Client: My target is a HicA family toxin from a type II toxin-antitoxin system of Hymenobacter, and my binder is an antibody Fv. How does the starting design sit on it?

Target: MSQRQKFLAQLLAARNASTLSFLTLCSLLRAMGFAERVRGSHHIYTKEGVEEIINLQPAPGGTVKPYQAKQVREILIRYQLTDHGQDDPES

Starting design: VH: EVQLVESGGGLVQPGGSLRLSCAASGFTLLFFMIHWVRQAPGKGLEWVASIFAIIRRISYADSVKGRFTISADTSKNTAYLQMNSLRAEDTAVYYCAREYILSFRYWGQGTLVTVSS VL: DIQMTQSPSSLSASVGDRVTITCRASQSISSSLAWYQQKPGKAPKLLIYSASYLQSGVPSRFSGSRSGTDFTLTISSLQPEDFATYYCQQFYSSTATFGQGTKVEIK

In silico complex, binder last:
Amino acid sequence: MSQRQKFLAQLLAARNASTLSFLTLCSLLRAMGFAERVRGSHHIYTKEGVEEIINLQPAPGGTVKPYQAKQVREILIRYQLTDHGQDDPES
Amino acid sequence: EVQLVESGGGLVQPGGSLRLSCAASGFTLLFFMIHWVRQAPGKGLEWVASIFAIIRRISYADSVKGRFTISADTSKNTAYLQMNSLRAEDTAVYYCAREYILSFRYWGQGTLVTVSS
Amino acid sequence: DIQMTQSPSSLSASVGDRVTITCRASQSISSSLAWYQQKPGKAPKLLIYSASYLQSGVPSRFSGSRSGTDFTLTISSLQPEDFATYYCQQFYSSTATFGQGTKVEIK
Repeated sequence: MSQRQKFLAQLLAARNASTLSFLTLCSLLRAMGFAERVRGSHHIYTKEGVEEIINLQPAPGGTVKPYQAKQVREILIRYQLTDHGQDDPES
Repeated sequence: EVQLVESGGGLVQPGGSLRLSCAASGFTLLFFMIHWVRQAPGKGLEWVASIFAIIRRISYADSVKGRFTISADTSKNTAYLQMNSLRAEDTAVYYCAREYILSFRYWGQGTLVTVSS
Repeated sequence: DIQMTQSPSSLSASVGDRVTITCRASQSISSSLAWYQQKPGKAPKLLIYSASYLQSGVPSRFSGSRSGTDFTLTISSLQPEDFATYYCQQFYSSTATFGQGTKVEIK
């Protein structure tokens, strides 16, 4: 398993959410084809076909806030955004 | 490329059993929800079951609960549908499909199951 | 269960006609709806996802729209290759319910 897949597996299994790297999650969302806009400390993610907007803000120590990790997990599961590739994962 | 290939269809008598396979390639099955969808001859599409292996989530249609079992062998990148206590109304082409953004984007070619005396 | 009522059950049209197919959901499903095309002996092919987004490689004459619980697939100018059966499918619940299908015949 790649490092990105290991991170994704940890996120989907809802394990150790307080240890998830904020920047790694941001990188994962971009790799999944989310468009990112940064406003202050907020990183805002949108994707064609995904109704929800993901709004992330780092916790102290550069980790993901647990409630935001849960929200992202639920969105990734609902839309089956569980490959680190594009929204058309043909490759 | 993403591919799904069903196998294991055939002729079986009522009350019999059959196991279908859905071999996946071009993606890691562990990370994706796999569905079985069937279509009786001349009829519409009917969802049957789903499995999401990484979080161990399984769902069944009411019409097959207690008779069908969906499973996955992630080491073989393959999903299975074990069909027991088969009935004439289970006669259909069975497709496996991969969900992506509120749709079944990838489908196999289907495998025919005929339940007949 | 969420029921999808698809209409018409069949229609005949000429090349170049505008064709409209509708699905009504028995409850709100937001935009959680897909449209498929199926030709005889083949697996369904995705046309539209999330109610209105055109799948890659699908001709632009296909479009989808939503008004409340009513969903519409439109073919702006019917082509000979569009002879097929069309299905809608909801993804709001864990049981992915299909409409009954609409058979489109080319005159």

Consultant: All structures and binding effects here are computed, not measured in a laboratory. Numbering runs sequentially along each chain. Antibody residues carry HC or LC, for heavy or light chain, and unlabelled residues are the target's.

HC Phe31, HC Ile54 and HC Ile55 cover a helical surface including Ala9, Leu12 and Ile77. HC Met33, HC Phe52 and HC Glu99 surround Gln80, while the third heavy-chain loop lies along Tyr79 and Leu81. The light chain meets Glu48, Gly49, Glu51 and Arg78. Each step is compared with the working design, the best so far.

Client: What about isoleucine in place of HC Phe31, leucine in place of HC Phe32 and tyrosine in place of HC Ile101?

Consultant: HC Phe31 touches Met1, Gln5, Leu8, Ala9 and Thr82; HC Phe32 touches Thr82 and Asp83; HC Ile101 meets Gly49, Tyr79 and Leu81. The combination is expected to reduce affinity sharply. No reliable pose emerges, so the cause cannot be traced.

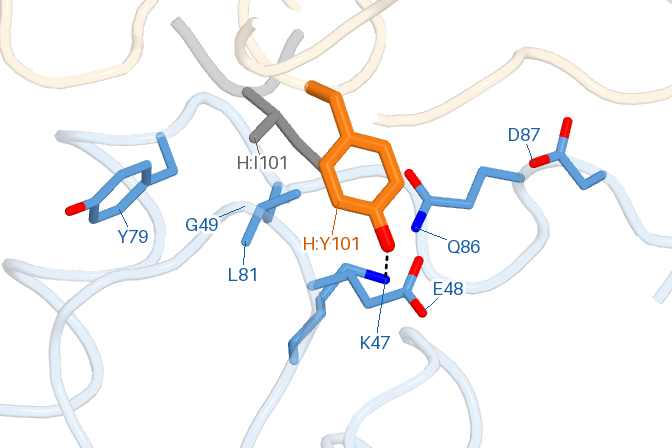
Tyrosine in place of HC Ile101 near Gly49, Tyr79 and Leu81, with the old side chain gray, the new one orange and target residues blue. The close-ups each come from a single predicted structure, whose polar contacts are dashed; the text counts only contacts that most of the models share.

Client: And tryptophan in place of HC Phe52, with valine in place of both HC Ile54 and HC Ile55?

Consultant: The phenylalanine rests on Ile77 and Gln80, and the isoleucines cover Ala9, Leu12 and Ile77. This is predicted to bind more weakly. Tryptophan keeps both partners, but the valines reach only Leu12, suggesting they are too short for this hydrophobic patch.

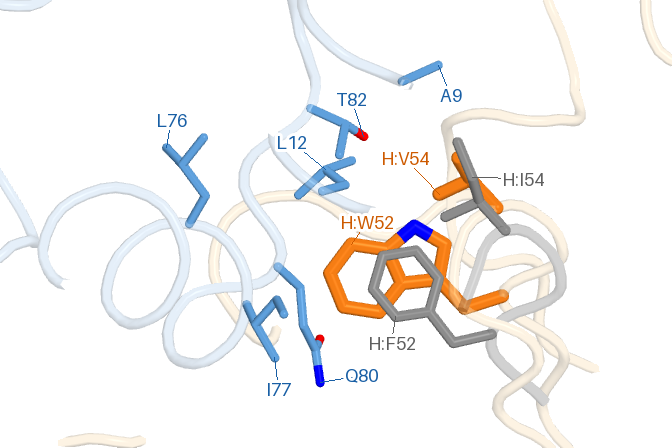
Tryptophan in place of HC Phe52 and valine in place of HC Ile54, with Ala9, Leu12, Ile77 and Gln80.

Client: Leucine in place of HC Phe31, alone?

Consultant: That ring spans Met1, Gln5, Leu8, Ala9 and Thr82. The calculation disfavors the replacement. Leucine keeps the backbone hydrogen bond to Thr82 but lies only against Gln5, so it probably covers too little in this pose.

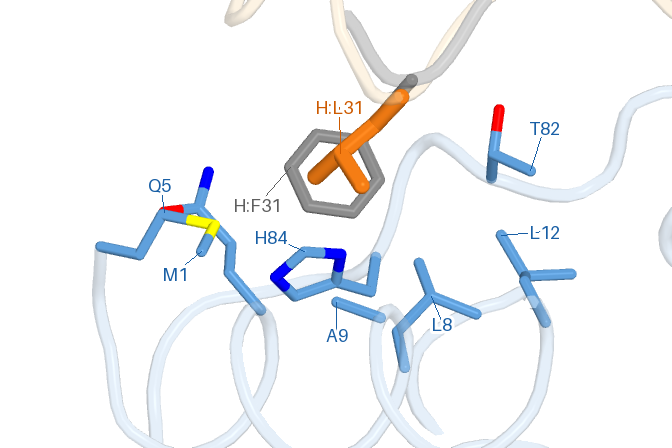
Leucine in place of HC Phe31, with Met1, Gln5, Leu8, Ala9 and Thr82.

Client: Phenylalanine in place of HC Tyr106, proline in place of LC Ser31 and arginine in place of LC Tyr92?

Consultant: The originals lie against Pro89, graze Glu51 and graze Arg78, respectively. Predicted affinity is essentially unchanged, and the working design stays. Proline settles against Glu51, while the other two find no lasting partner. Light-chain hydrogen bonds to Glu51 and Arg78 vanish, so these edge contacts may matter little.

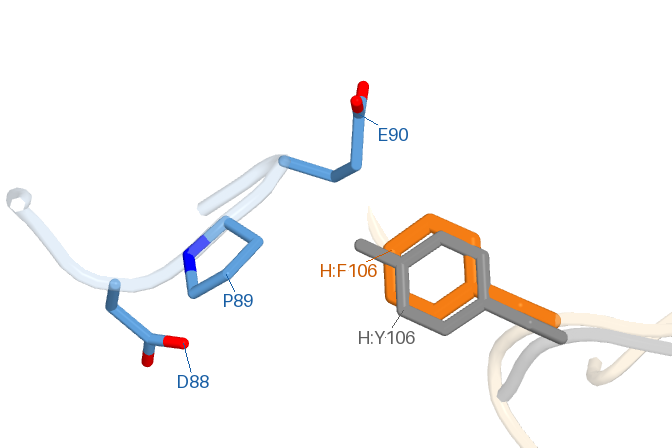
Phenylalanine in place of HC Tyr106, beside Asp88, Pro89 and Glu90.

Client: Arginine in place of HC Tyr100, tryptophan in place of HC Ile101 and leucine in place of HC Tyr106?

Consultant: Both tyrosines touch Pro89, HC Tyr100 also meets Leu81, and the isoleucine contacts Gly49, Tyr79 and Leu81. The set is expected to hurt. Tryptophan adds Lys47 and Val50, but arginine and leucine only skim the target, and LC Ser50 loses Gly49. Those losses may outweigh the gain.

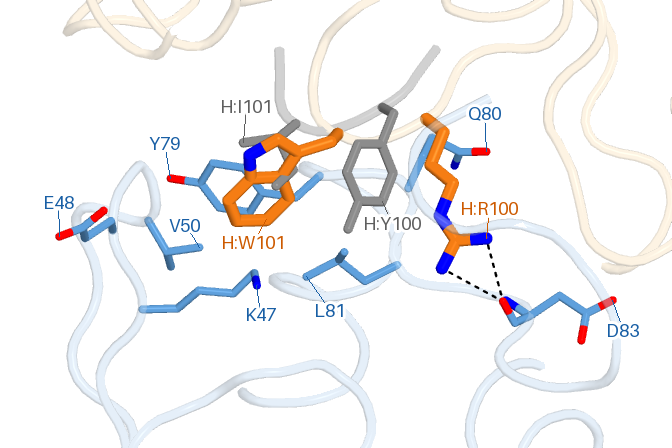
Tryptophan in place of HC Ile101 and arginine in place of HC Tyr100, with Lys47, Val50, Tyr79 and Leu81.

Client: Leucine in place of HC Ile55, aspartate in place of HC Arg98 and threonine in place of HC Ile101?

Consultant: HC Ile55 covers Leu12 and Ile77, HC Arg98 has no stable partner, and HC Ile101 sits by Gly49, Tyr79 and Leu81. The result is far inferior by the score, and its pose is too uncertain to read. An added negative charge may suit this acidic region poorly, but that is conjecture.

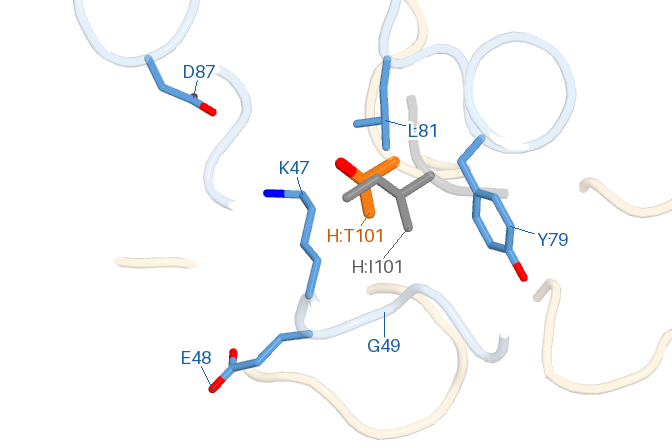
Threonine in place of HC Ile101, near Gly49, Tyr79 and Leu81.

Client: Valine in place of HC Phe52, methionine in place of HC Glu99 and proline in place of HC Tyr106?

Consultant: The first two flank Gln80, with the ring also on Ile77, and the tyrosine touches Pro89. Much weaker binding is predicted. Methionine keeps Gln80, but valine hardly reaches it and loses Ile77, while proline has no steady contact. Removing the ring plausibly leaves a gap, and proline may distort the loop.

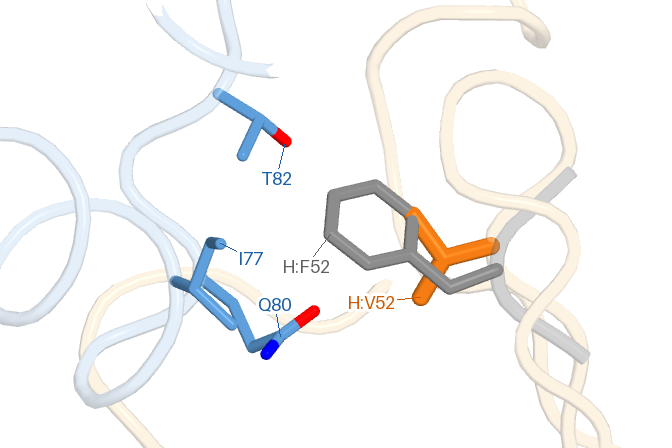
Valine in place of HC Phe52, with Ile77, Gln80 and Thr82.

Client: Serine in place of HC Met33?

Consultant: Methionine lies against Gln80 and hydrogen-bonds to it through the backbone. The calculation sees no real difference, so methionine stays. Serine preserves both interactions, which suggests the long side chain adds little.

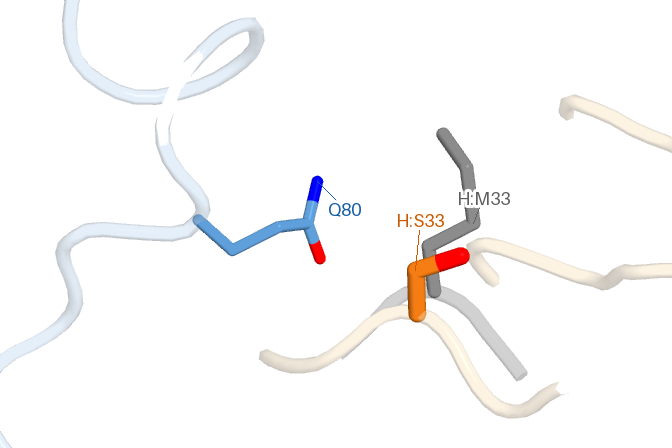
Serine in place of HC Met33, next to Gln80.

Client: Valine in place of HC Ile55, by itself?

Consultant: The isoleucine bridges Leu12 and Ile77. Shortening it is expected to reduce affinity. Valine merely brushes Leu12 and Arg73, so one extra carbon appears necessary to fill this spot.

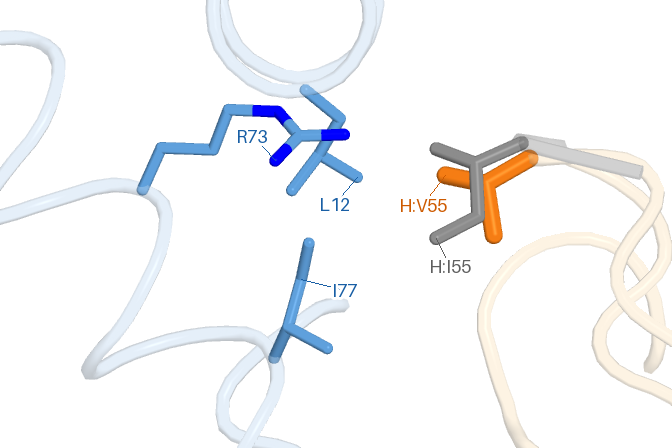
Valine in place of HC Ile55, with Leu12, Arg73 and Ile77.

Client: Leucine in place of HC Phe31, tryptophan in place of HC Phe52 and valine in place of HC Glu99?

Consultant: HC Phe31 covers the first helix and Thr82, HC Phe52 meets Ile77 and Gln80, and HC Glu99 touches Gln80. Together the replacements are expected to enhance affinity, and this becomes the working design.

The pose shifts. Leucine touches Gln5 and Ala9, and tryptophan and valine keep their predecessors' partners. HC His35 now hydrogen-bonds to Gln80, HC Arg98 forms a salt bridge with Asp83, and HC Phe32 reaches His84, although backbone bonds from HC Met33 and HC Ile101 go. Leucine alone was disfavored, so the benefit probably comes from the combination reseating the antibody. No single replacement can take the credit.

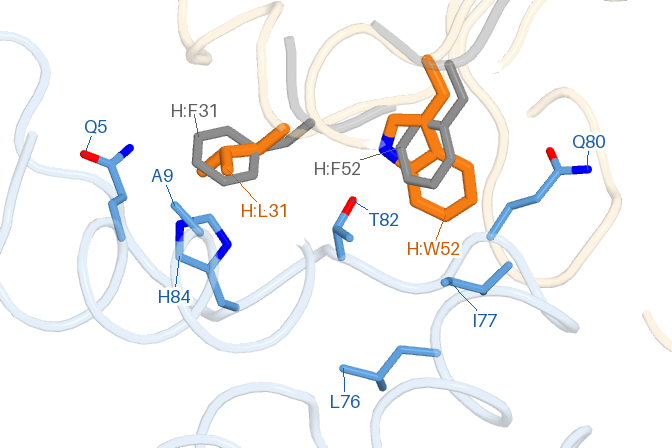
Leucine in place of HC Phe31 and tryptophan in place of HC Phe52, with Gln5, Ala9, Ile77 and Gln80.

Client: From there, valine in place of HC Phe27, arginine in place of LC Ser50 and histidine in place of LC Tyr53?

Consultant: The phenylalanine grazes Asp87, the serine grazes Gly49, and the tyrosine covers Glu48 and Gly49. The calculation strongly disfavors this. Arginine gains a salt bridge with Glu51 and histidine keeps Glu48, but the pose moves, breaking the HC Leu31 bond to Thr82 and the HC Arg98 bridge to Asp83. A gain at the edge seems to cost more central contacts.

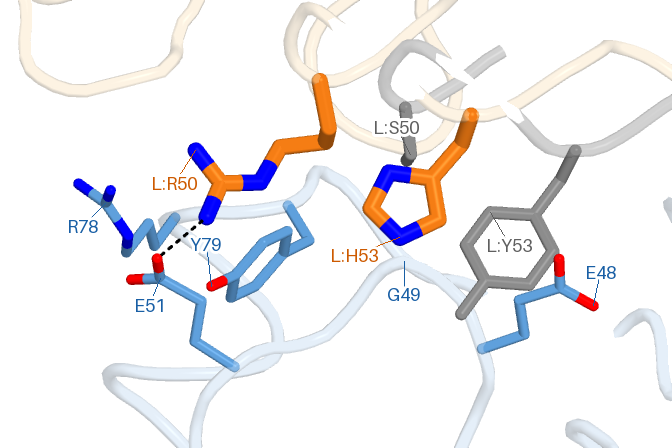
Arginine in place of LC Ser50 and histidine in place of LC Tyr53, with Glu48, Gly49 and Glu51.

Client: Asparagine in place of HC Met33, lysine in place of HC Ile101 and aspartate in place of LC Tyr92?

Consultant: Methionine now rests on Gln80, isoleucine on Lys47 and Gly49, and tyrosine just reaches Arg78. This is expected to hurt. Asparagine hydrogen-bonds to Gln80, but neither charged residue finds a steady partner, and the shifted pose loses the HC His35 bond to Gln80. Lysine may be unwelcome beside Lys47.

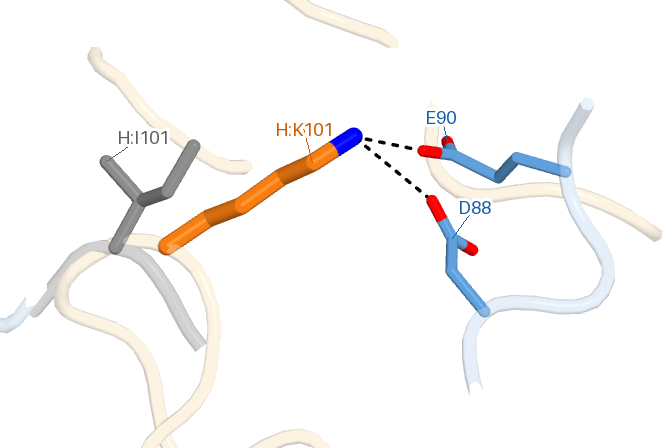
Lysine in place of HC Ile101, with Asp88 and Glu90 drawn and the old binder laid onto the new pose.

Client: Tryptophan in place of each of HC Leu31, HC Phe32 and LC Tyr53?

Consultant: The leucine touches Gln5, Ala9 and Thr82, the phenylalanine spans Thr82 to His84, and the tyrosine covers Glu48 and Gly49. The variant is inferior by the score. HC Trp31 reaches further and LC Trp53 keeps its partners, but HC Trp32 holds only Asp83. Contacts from HC His35, HC Ile54 and HC Ile55 are lost, perhaps through crowding.

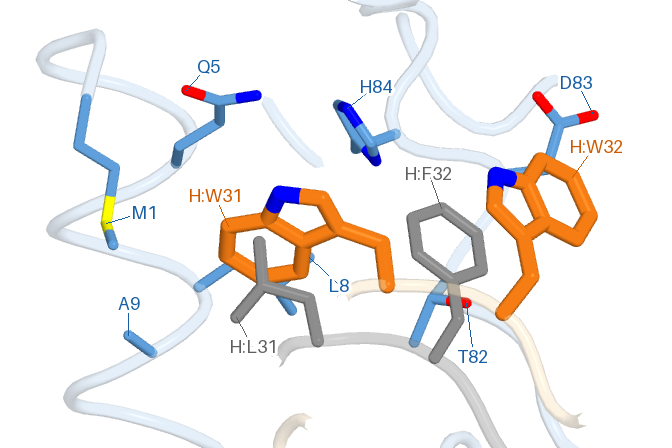
Tryptophan in place of HC Leu31 and HC Phe32, with Gln5, Thr82, Asp83 and His84.

Client: Leucine in place of HC Tyr100, phenylalanine in place of LC Tyr49 and tyrosine in place of LC Phe91?

Consultant: HC Tyr100 hydrogen-bonds to Lys47, LC Tyr49 skims Glu48, and LC Phe91 rests on Gln80. A large drop in affinity is predicted, with no trustworthy pose. Leucine cannot make the tyrosine's side-chain hydrogen bond, but the three effects cannot be separated.

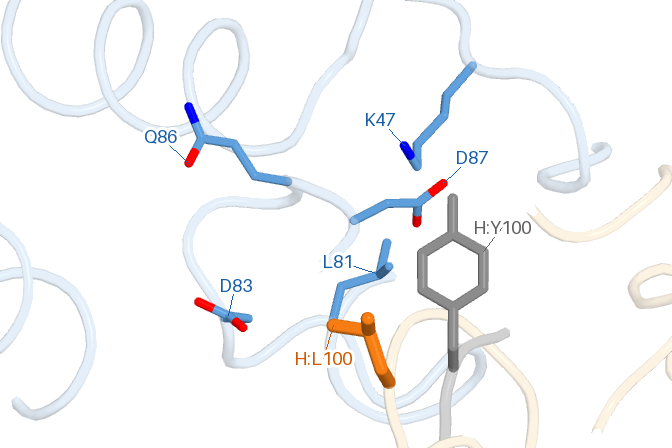
Leucine in place of HC Tyr100, with Lys47, Leu81 and Asp83.

Client: Serine in place of HC Met33, on the present working design?

Consultant: Here methionine touches Gln80 without a hydrogen bond. The serine version is predicted to bind more tightly and becomes the working design. Serine hydrogen-bonds to Gln80, and its small hydroxyl likely suits that amide. The earlier neutral result fits, since methionine then already had a backbone bond there.

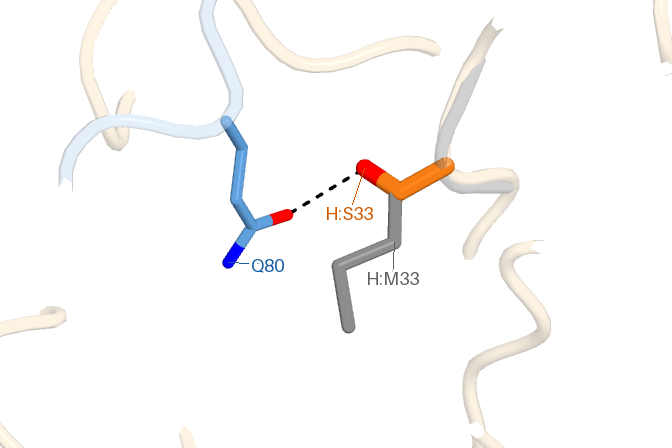
Serine in place of HC Met33, beside Gln80.

Client: Glutamine in place of HC Arg57, arginine in place of LC Ser31 and serine in place of LC Tyr49?

Consultant: These only brush Ile77, Glu51 and Glu48, respectively. The set is expected to hurt badly. The new arginine grazes Glu48 and the others lose touch, while the HC His35 bond to Gln80 and the HC Tyr100 bond to Lys47 disappear. Residues with little contact may still support the loops that have more.

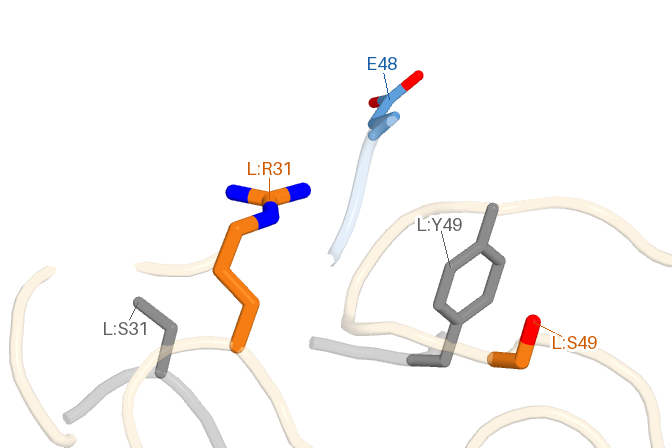
Arginine in place of LC Ser31 and serine in place of LC Tyr49, near Glu48.

Client: Leucine in place of HC Ser33, phenylalanine in place of HC Trp52 and histidine in place of HC Arg105?

Consultant: Serine bonds to Gln80, tryptophan covers Ile77 and Gln80, and arginine forms a salt bridge with Asp83. This is heavily disfavored by the calculation. Leucine makes a backbone bond to Gln80 and phenylalanine keeps both partners, but histidine sits on Pro89 instead, and HC His35 releases Gln80. The weakened polar network is a likely cause.

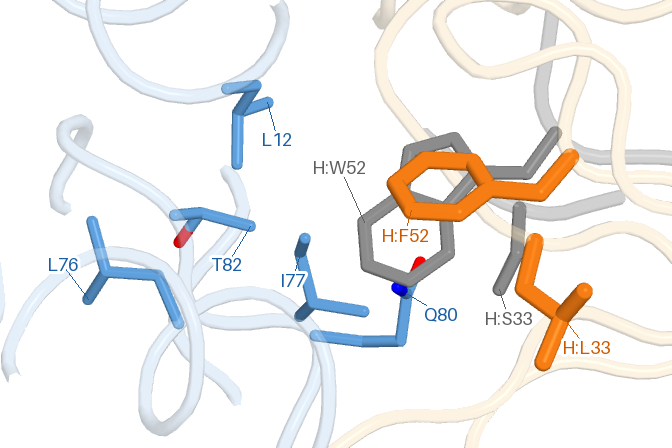
Phenylalanine in place of HC Trp52 and leucine in place of HC Ser33, with Ile77 and Gln80.

Client: Methionine in place of HC Leu102?

Consultant: Leucine lies against Tyr79 and Gln80, with a backbone-to-backbone hydrogen bond to Tyr79. Weaker binding is predicted. Methionine keeps that bond but trades Gln80 for Arg78, and HC Ile101 loses Lys47. The branched side chain probably fits better beside Gln80.

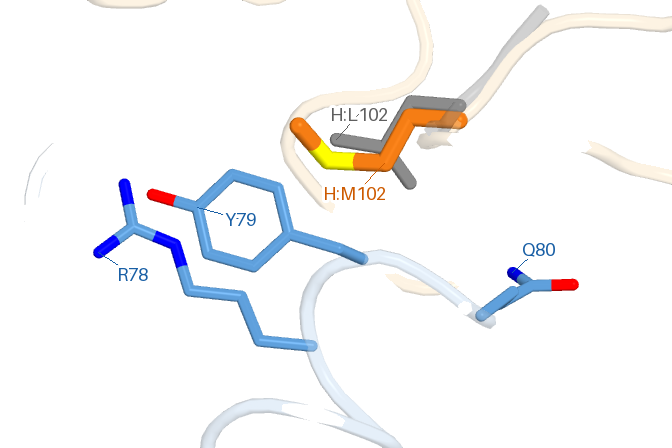
Methionine in place of HC Leu102, with Arg78, Tyr79 and Gln80.

Client: Which design comes out best overall?

Consultant: The one carrying HC Leu31, HC Ser33, HC Trp52 and HC Val99, with the light chain unchanged. It is predicted to bind far more tightly than the start, and its modelled interface is confident.

Final design: VH: EVQLVESGGGLVQPGGSLRLSCAASGFTLLLFSIHWVRQAPGKGLEWVASIWAIIRRISYADSVKGRFTISADTSKNTAYLQMNSLRAEDTAVYYCARVYILSFRYWGQGTLVTVSS VL: DIQMTQSPSSLSASVGDRVTITCRASQSISSSLAWYQQKPGKAPKLLIYSASYLQSGVPSRFSGSRSGTDFTLTISSLQPEDFATYYCQQFYSSTATFGQGTKVEIK

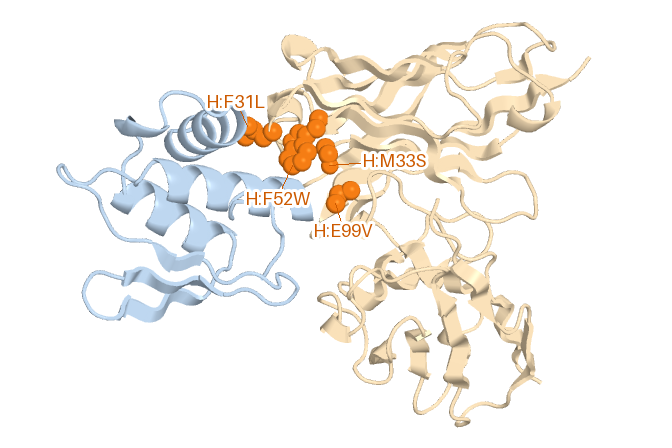
The whole final complex, with the target pale blue, the binder pale orange and the side chains that differ from the start as orange spheres.

Client: So what does this target want from a binder?

Consultant: The predictions favor enclosing Gln80, with hydrogen bonds from HC Ser33 and HC His35, a large ring at HC 52, and nonpolar support from HC Val99, HC Leu102 and LC Phe91. They favor full-length isoleucines at HC 54 and HC 55 over Ala9, Leu12 and Ile77, and arginines at HC 98 and HC 105 against Asp83. The preferred design also has HC Leu31 and HC Phe32 along Thr82, and HC Tyr100 and HC Ile101 at Lys47, though leucine at HC 31 is favored only alongside HC Trp52 and HC Val99.

They argue against valine at HC 55 and methionine at HC 102. Less certainly, because those replacements come in groups, avoid a small residue at HC 52, paired tryptophans at HC 31 and HC 32, and new edge charges that come at the expense of contacts from Gln80 to His84.